# Side-chain swaps in a minibinder against an F5/8 type C domain

The target, an F5/8 type C domain-containing protein from Catenuloplanes indicus, poses a mixed chemical problem. Its site combines strand backbone available for hydrogen bonding with aromatic, acidic and basic side chains, so a binder has to cover nonpolar surface while accommodating the charges beside it.

Target sequence: MVDLGETWRISSVTLFWETAYGRAYRVEVSGDGSTWKSIYSTTAGAGGTVKATAPKNTTGRYVRLYGTEVATIWGFSIFEMEIR

Starting binder, 83 residues: QLKEADVRVLELIQEAEKNGNRYALSVVLDDDDNLVVVFSFADSGDEELTIIERETFSGLSREEARAIMQKYLDAFRAFVEAQ

Co-folded model of the target and the binder:
């Protein structure tokens, strides 16, 4: 979970997966850290670079990657999350 | 009117346990854009990890940093599997 410190407009979240990627996961945003809105979901994740474009006028303070199925024994592992 | 987000987080921690020993690799891009790689270890008798090796890289692009992270991750996983 990434805390942006205050509420921002969020246009996209880009995930840079390393080889221990998630097969099923969601990208979620929150204003309060308790109520989450999904902006991207997949059950067929294949790693690599994934850009999740947020719905128009999306705002949030918190961004999280919520994994539901791993592809490897090493769990969910990303190099980088870019929030724009 | 809200400002647009522009945040990049590059941080990876990989932990593993093999034969009672615990291993950890941490790779973080710090606030000065230095990529800091830390390898830590604890044997079965220790409660806390001890830093064994630390390396710092400066002047990297984000793509270069990710490549180094992957190199260290691959080496870490191979090392743990060989223990």
């Amino acid at each position: 979970m990434v805390d942006l410190g205050e509420t921002w407009r969020i246009s996209s979240v880009t995930l840079f997966w390393e080889t221990a990627y998630g097969r099923a996961y969601r990208v979620e945003v929150s204003g309060d850290g308790s109520t989450w809105k999904s902006i991207y979901s997949t059950t067929a994740g294949a790693g690599g670079t994934v850009k999740a474009t947020a719905p128009k006028n999306t705002t949030g303070r918190y961004v999280r990657l919520y994994g539901t199925e791993v592809a490897t024994i090493w769990g969910f592992s990303i190099f980088e999350m870019e929030i724009r | 009117q809200l400002k647009e987000a522009d945040v990049r987080v590059l941080e990876l921690i990989q932990e593993a346990e093999k034969n009672g020993n615990r291993y950890a690799l941490s790779v973080v891009l710090d606030d000065d854009d230095n990529l800091v790689v830390v390898f830590s270890f604890a044997d079965s008798g220790d409660e806390e990890l001890t830093i064994i090796e630390r390396e710092t890289f400066s002047g990297l692009s984000r793509e270069e940093a990710r490549a180094i992270m992957q190199k260290y991750l691959d080496a870490f996983r191979a090392f743990v599997e060989a223990q």

All structures here are computer models, and every effect on binding is predicted from them rather than measured. The binder meets the site with its N-terminal loop, first strand and first helix. Each mutant is compared with the parent sequence, the best design up to that point. Residues belong to the binder unless marked as the target's.

1. A16F replaces a strand alanine that only grazes target W74. The mutant is predicted to bind more tightly and becomes the parent sequence. The new ring rests against target W74, and L12 gains contact with target F79. The larger side chain probably covers tryptophan surface that a methyl group cannot reach.

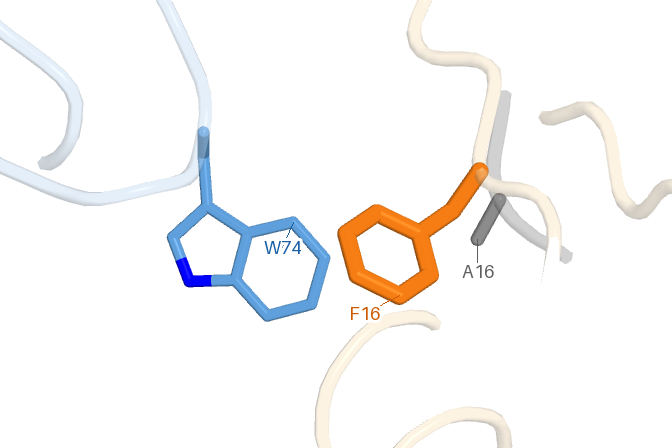
A16F beside target W74, with the old side chain gray, the new one orange and the target blue. The close-ups each come from a single predicted structure, whose polar contacts are dashed; the text goes by what most predictions agree on, which may be fewer bonds.

2. A5G alters a loop alanine that sits against target W8, I83 and R84 and shares a backbone hydrogen bond with target R9. Computed binding goes down. Glycine makes little contact, and the backbone bonds from position 5 to target R9 and from D6 to target I83 disappear. Lost packing and a looser loop are plausible causes.

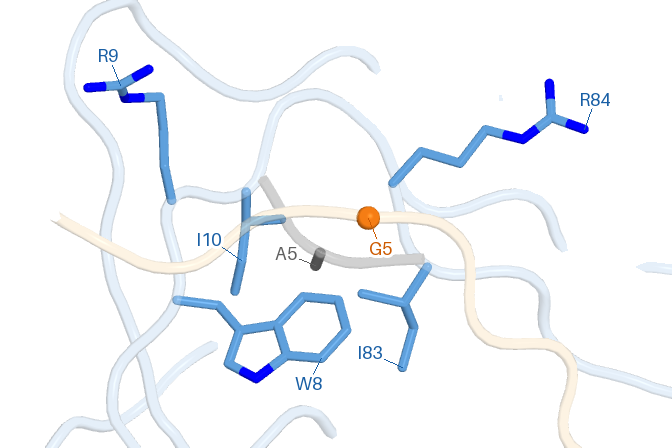
A5G among target W8, R9, I10, I83 and R84.

3. E11F changes a strand residue whose backbone hydrogen-bonds to that of target F79. The swap is disfavored by the calculation. Phenylalanine keeps this bond and adds no packing, while R77 loses its hydrogen bond to target T19. The local contacts offer no clear explanation.

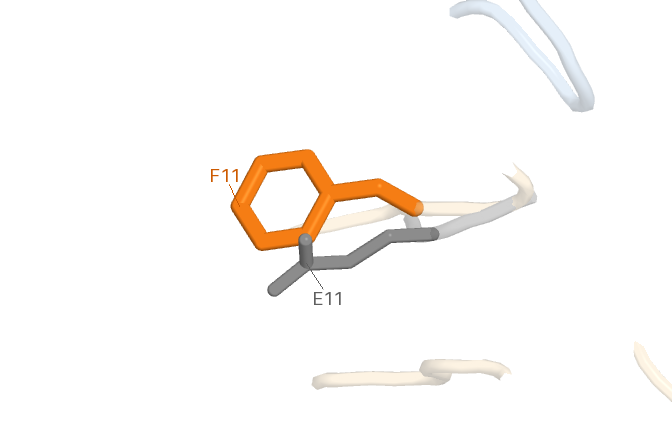
E11F, with no target residue near enough to be drawn.

4. R77E reverses the charge of a helix arginine that forms a salt bridge with target E18, hydrogen-bonds to target T19 and leans on target W74. It is predicted to be strongly deleterious. The mutant cannot be placed reliably on the target, so its contacts are unknown. Repulsion from target E18 may replace the former attraction.

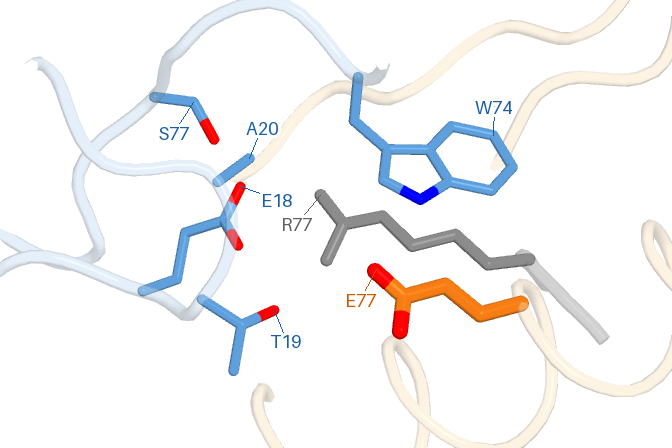
R77E with target E18, T19, A20, W74 and S77.

5. L73R puts arginine in place of a helix leucine lying against target E18. Computed binding falls sharply, and no dependable model of the complex emerges. A nearby acid evidently does not guarantee a gain from positive charge; the longer side chain may fit poorly or repel R77, one helical turn away.

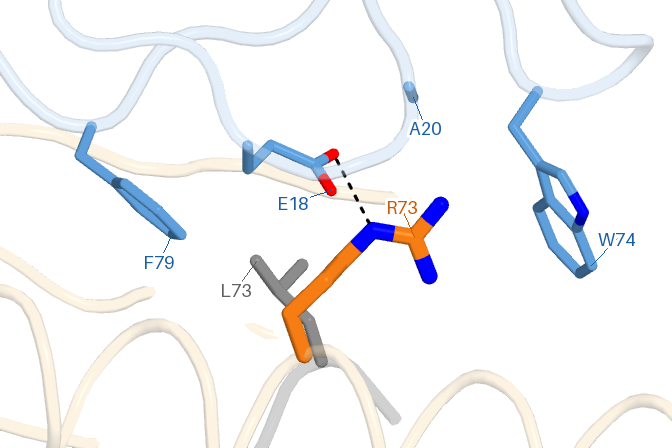
L73R with target E18, A20, W74 and F79.

6. A5P returns to the loop alanine that touches target W8, I83 and R84 and bonds to the backbone of target R9. The swap is expected to help and joins A16F in the parent sequence. Proline keeps the packing but, lacking an amide hydrogen, gives up the backbone bond. Also lost are the E4 salt bridge to target R9, the D6 backbone bond to target I83 and the L12 contact with target F79. A stiffer loop may outweigh these losses, consistent with the glycine result.

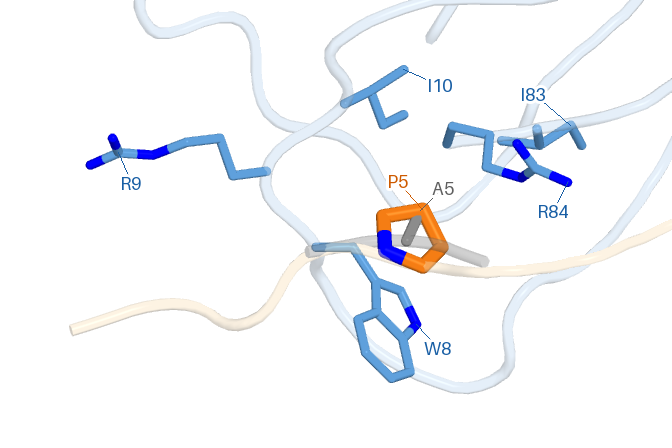
A5P among target W8, R9, I10, I83 and R84.

7. L10F enlarges a strand leucine in contact with target E80. The mutant is predicted to bind much more weakly. The ring still touches that glutamate, but salt bridges from R8 to target E80 and from R62 to target E82 are lost. Aromatic bulk may disturb this charged cluster.

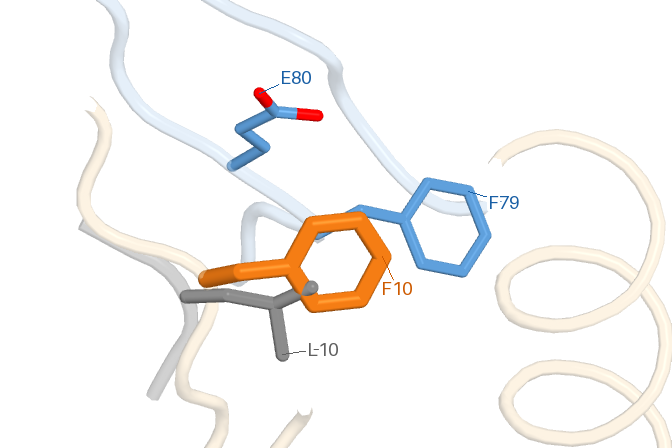
L10F beside target F79 and E80.

8. R62E replaces a helix arginine that pairs with target E80 and E82 while lying near target R84. The calculation strongly disfavors it. The salt bridges vanish, the new carboxylate sits close to target E80, and L10 loses contact with that residue. Charge repulsion is the likely cause.

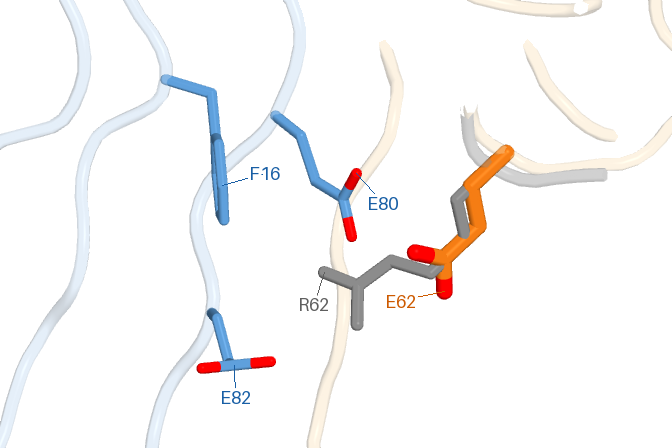
R62E with target F16, E80 and E82.

9. R62K substitutes lysine for the same arginine, the partner of target E80 and E82. This is expected to hurt. Lysine retains the bridge to target E82 but not to target E80, suggesting that its amine cannot span the acids as the broader guanidinium group does.

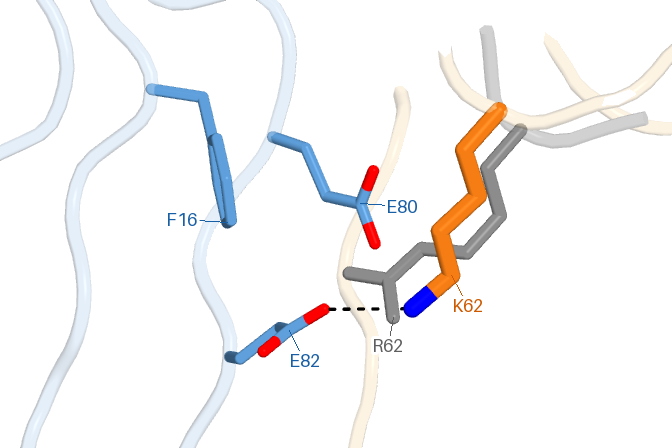
R62K with target F16, E80 and E82.

10. P5R exchanges the loop proline nestled against target W8, I83 and R84. Computed binding drops steeply. Arginine instead touches target L4 and W8 and hydrogen-bonds to the backbone of target L4. L2 leaves target T59, K3 loses its backbone bond to target R9, and R62 its bridge to target E82. A long, flexible residue probably unseats a loop that a compact one holds in place.

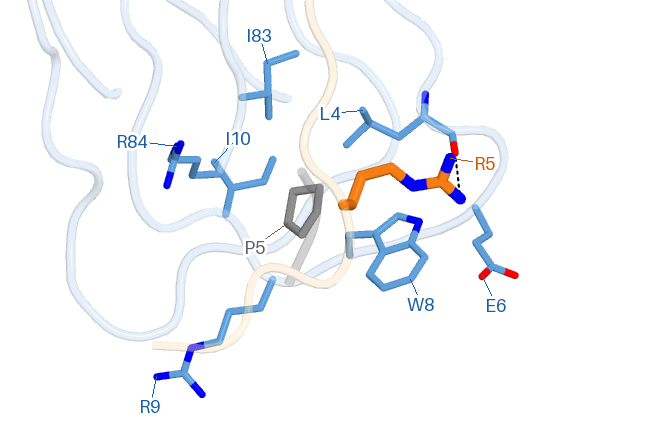
P5R with target residues including L4, W8, R9, I83 and R84.

11. E4R reverses the charge of a loop glutamate that only brushes target W8, R9 and S11. The swap is predicted to be highly deleterious. Arginine settles against target W8, I83 and R84 and bonds to the backbone of target I83. Meanwhile P5 loses contact with target I83, L2 with target T59, and K3 its backbone bond to target R9. The loop appears to shift, with position 4 intruding on the proline's place.

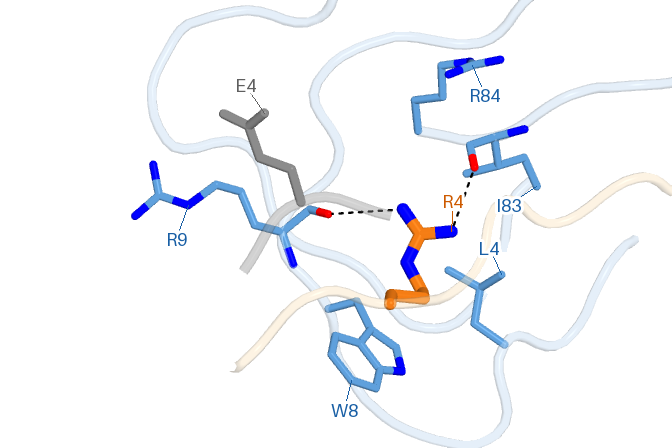
E4R near target L4, W8, R9, I83 and R84, with the old binder superimposed on the new pose.

12. E4P places proline at that same position, where glutamate skims target W8, R9 and S11. Much weaker binding is predicted. P4 contacts target W8, I83 and R84, while L2 loses its hold on target T59 and K3 on target W8 and R9. A similar loop shift may be responsible.

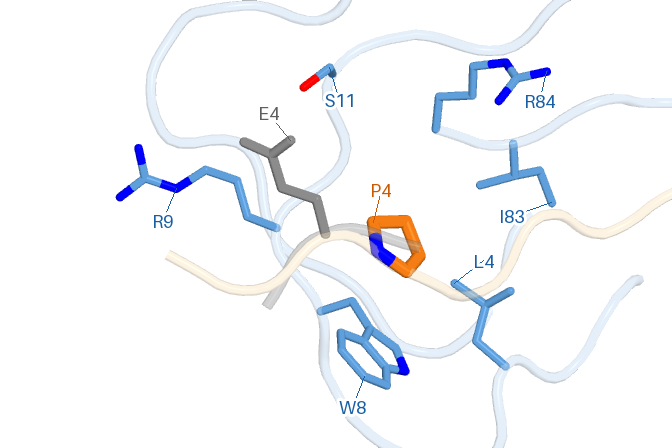
E4P with target residues including W8, R9, I83 and R84.

13. E4D shortens the glutamate lying loosely by target W8, R9 and S11, keeping its charge. The mutant is strongly disfavored by the calculation. Aspartate makes faint contact with target W8 and R9, and no contacts change elsewhere, which leaves the size of the penalty unexplained.

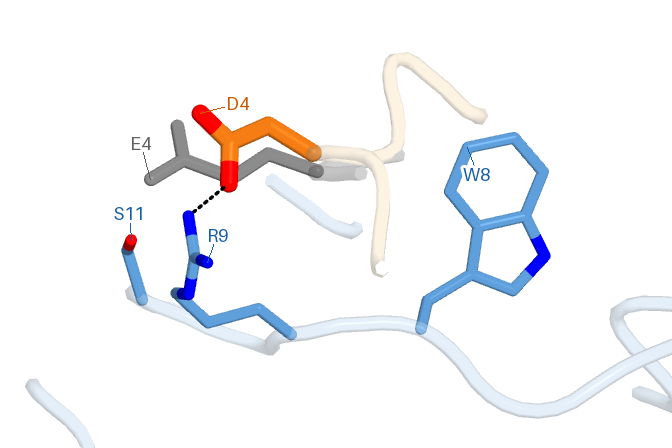
E4D beside target W8, R9 and S11.

14. L10Y introduces tyrosine where the strand leucine meets target E80. It is expected to hurt considerably. That contact persists, and L12 gains one with target F79, so the contacts do not account for the result. Taken with L10F, it suggests that aromatic rings suit this position poorly.

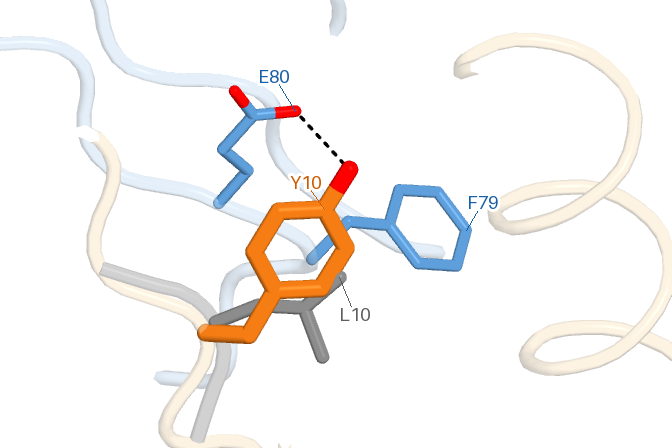
L10Y beside target F79 and E80.

15. L12A trims a strand leucine in light contact with target E18, S77 and I78. Computed binding decreases. Alanine no longer reaches target E18, and R8 loses its salt bridge to target E80, although E11 gains a backbone bond to target F79. Leucine may supply useful bulk even without close packing.

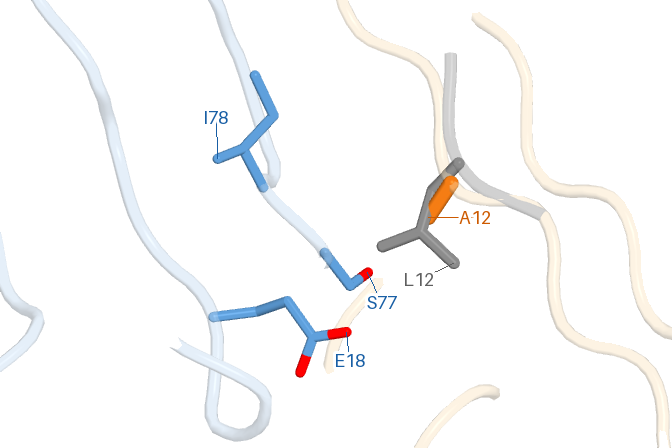
L12A with target E18, S77 and I78.

16. R66H replaces a helix arginine that lies across target F16 and F79 and forms a salt bridge with target E80. The mutant is predicted to bind much more tightly, and the swap is kept. Histidine fits against target F16, F79 and E80 and hydrogen-bonds to the glutamate, while R62 gains contact with target F16. The compact ring probably suits this aromatic patch, with R8 and R62 still available to balance the acid.

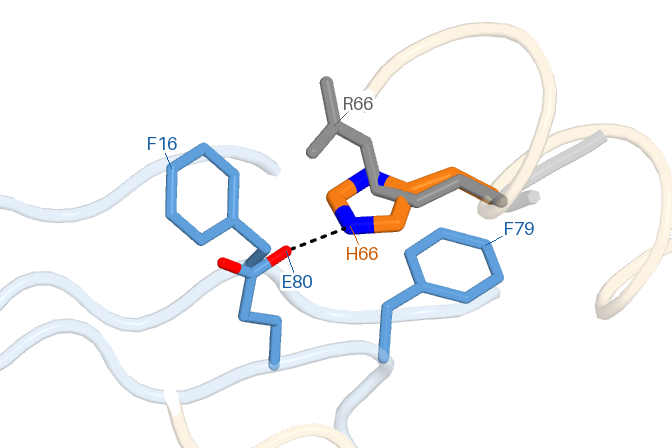
R66H with target F16, F79 and E80.

The best design overall is A5P/A16F/R66H, which has a confidently modelled interface and is strongly favored over the start by the calculation.

Final sequence: QLKEPDVRVLELIQEFEKNGNRYALSVVLDDDDNLVVVFSFADSGDEELTIIERETFSGLSREEAHAIMQKYLDAFRAFVEAQ

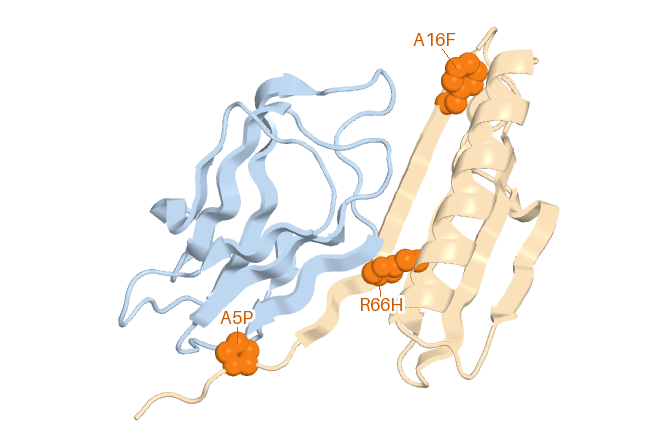
The final complex, with the target pale blue, the binder pale orange and side chains that differ from the start as orange spheres.

For this target, the predictions favor a binder whose backbone pairs with target R9, I83 and M81 through K3, V7 and V9. Around that framework they favor compact, rigid proline at 5, phenylalanine at 16 to reach target W74, and histidine at 66 where target F16, F79 and E80 meet. Arginine is preferred at 62, facing target E80 and E82, and at 77, facing target E18. Among the residues tried, glutamate remains best at 4 and 11, for less clear reasons, and leucine at 10, 12 and 73. The calculations weigh most heavily against acids at 62 or 77, aromatic rings at 10, arginine at 5 or 73, and even a conservative swap at 4.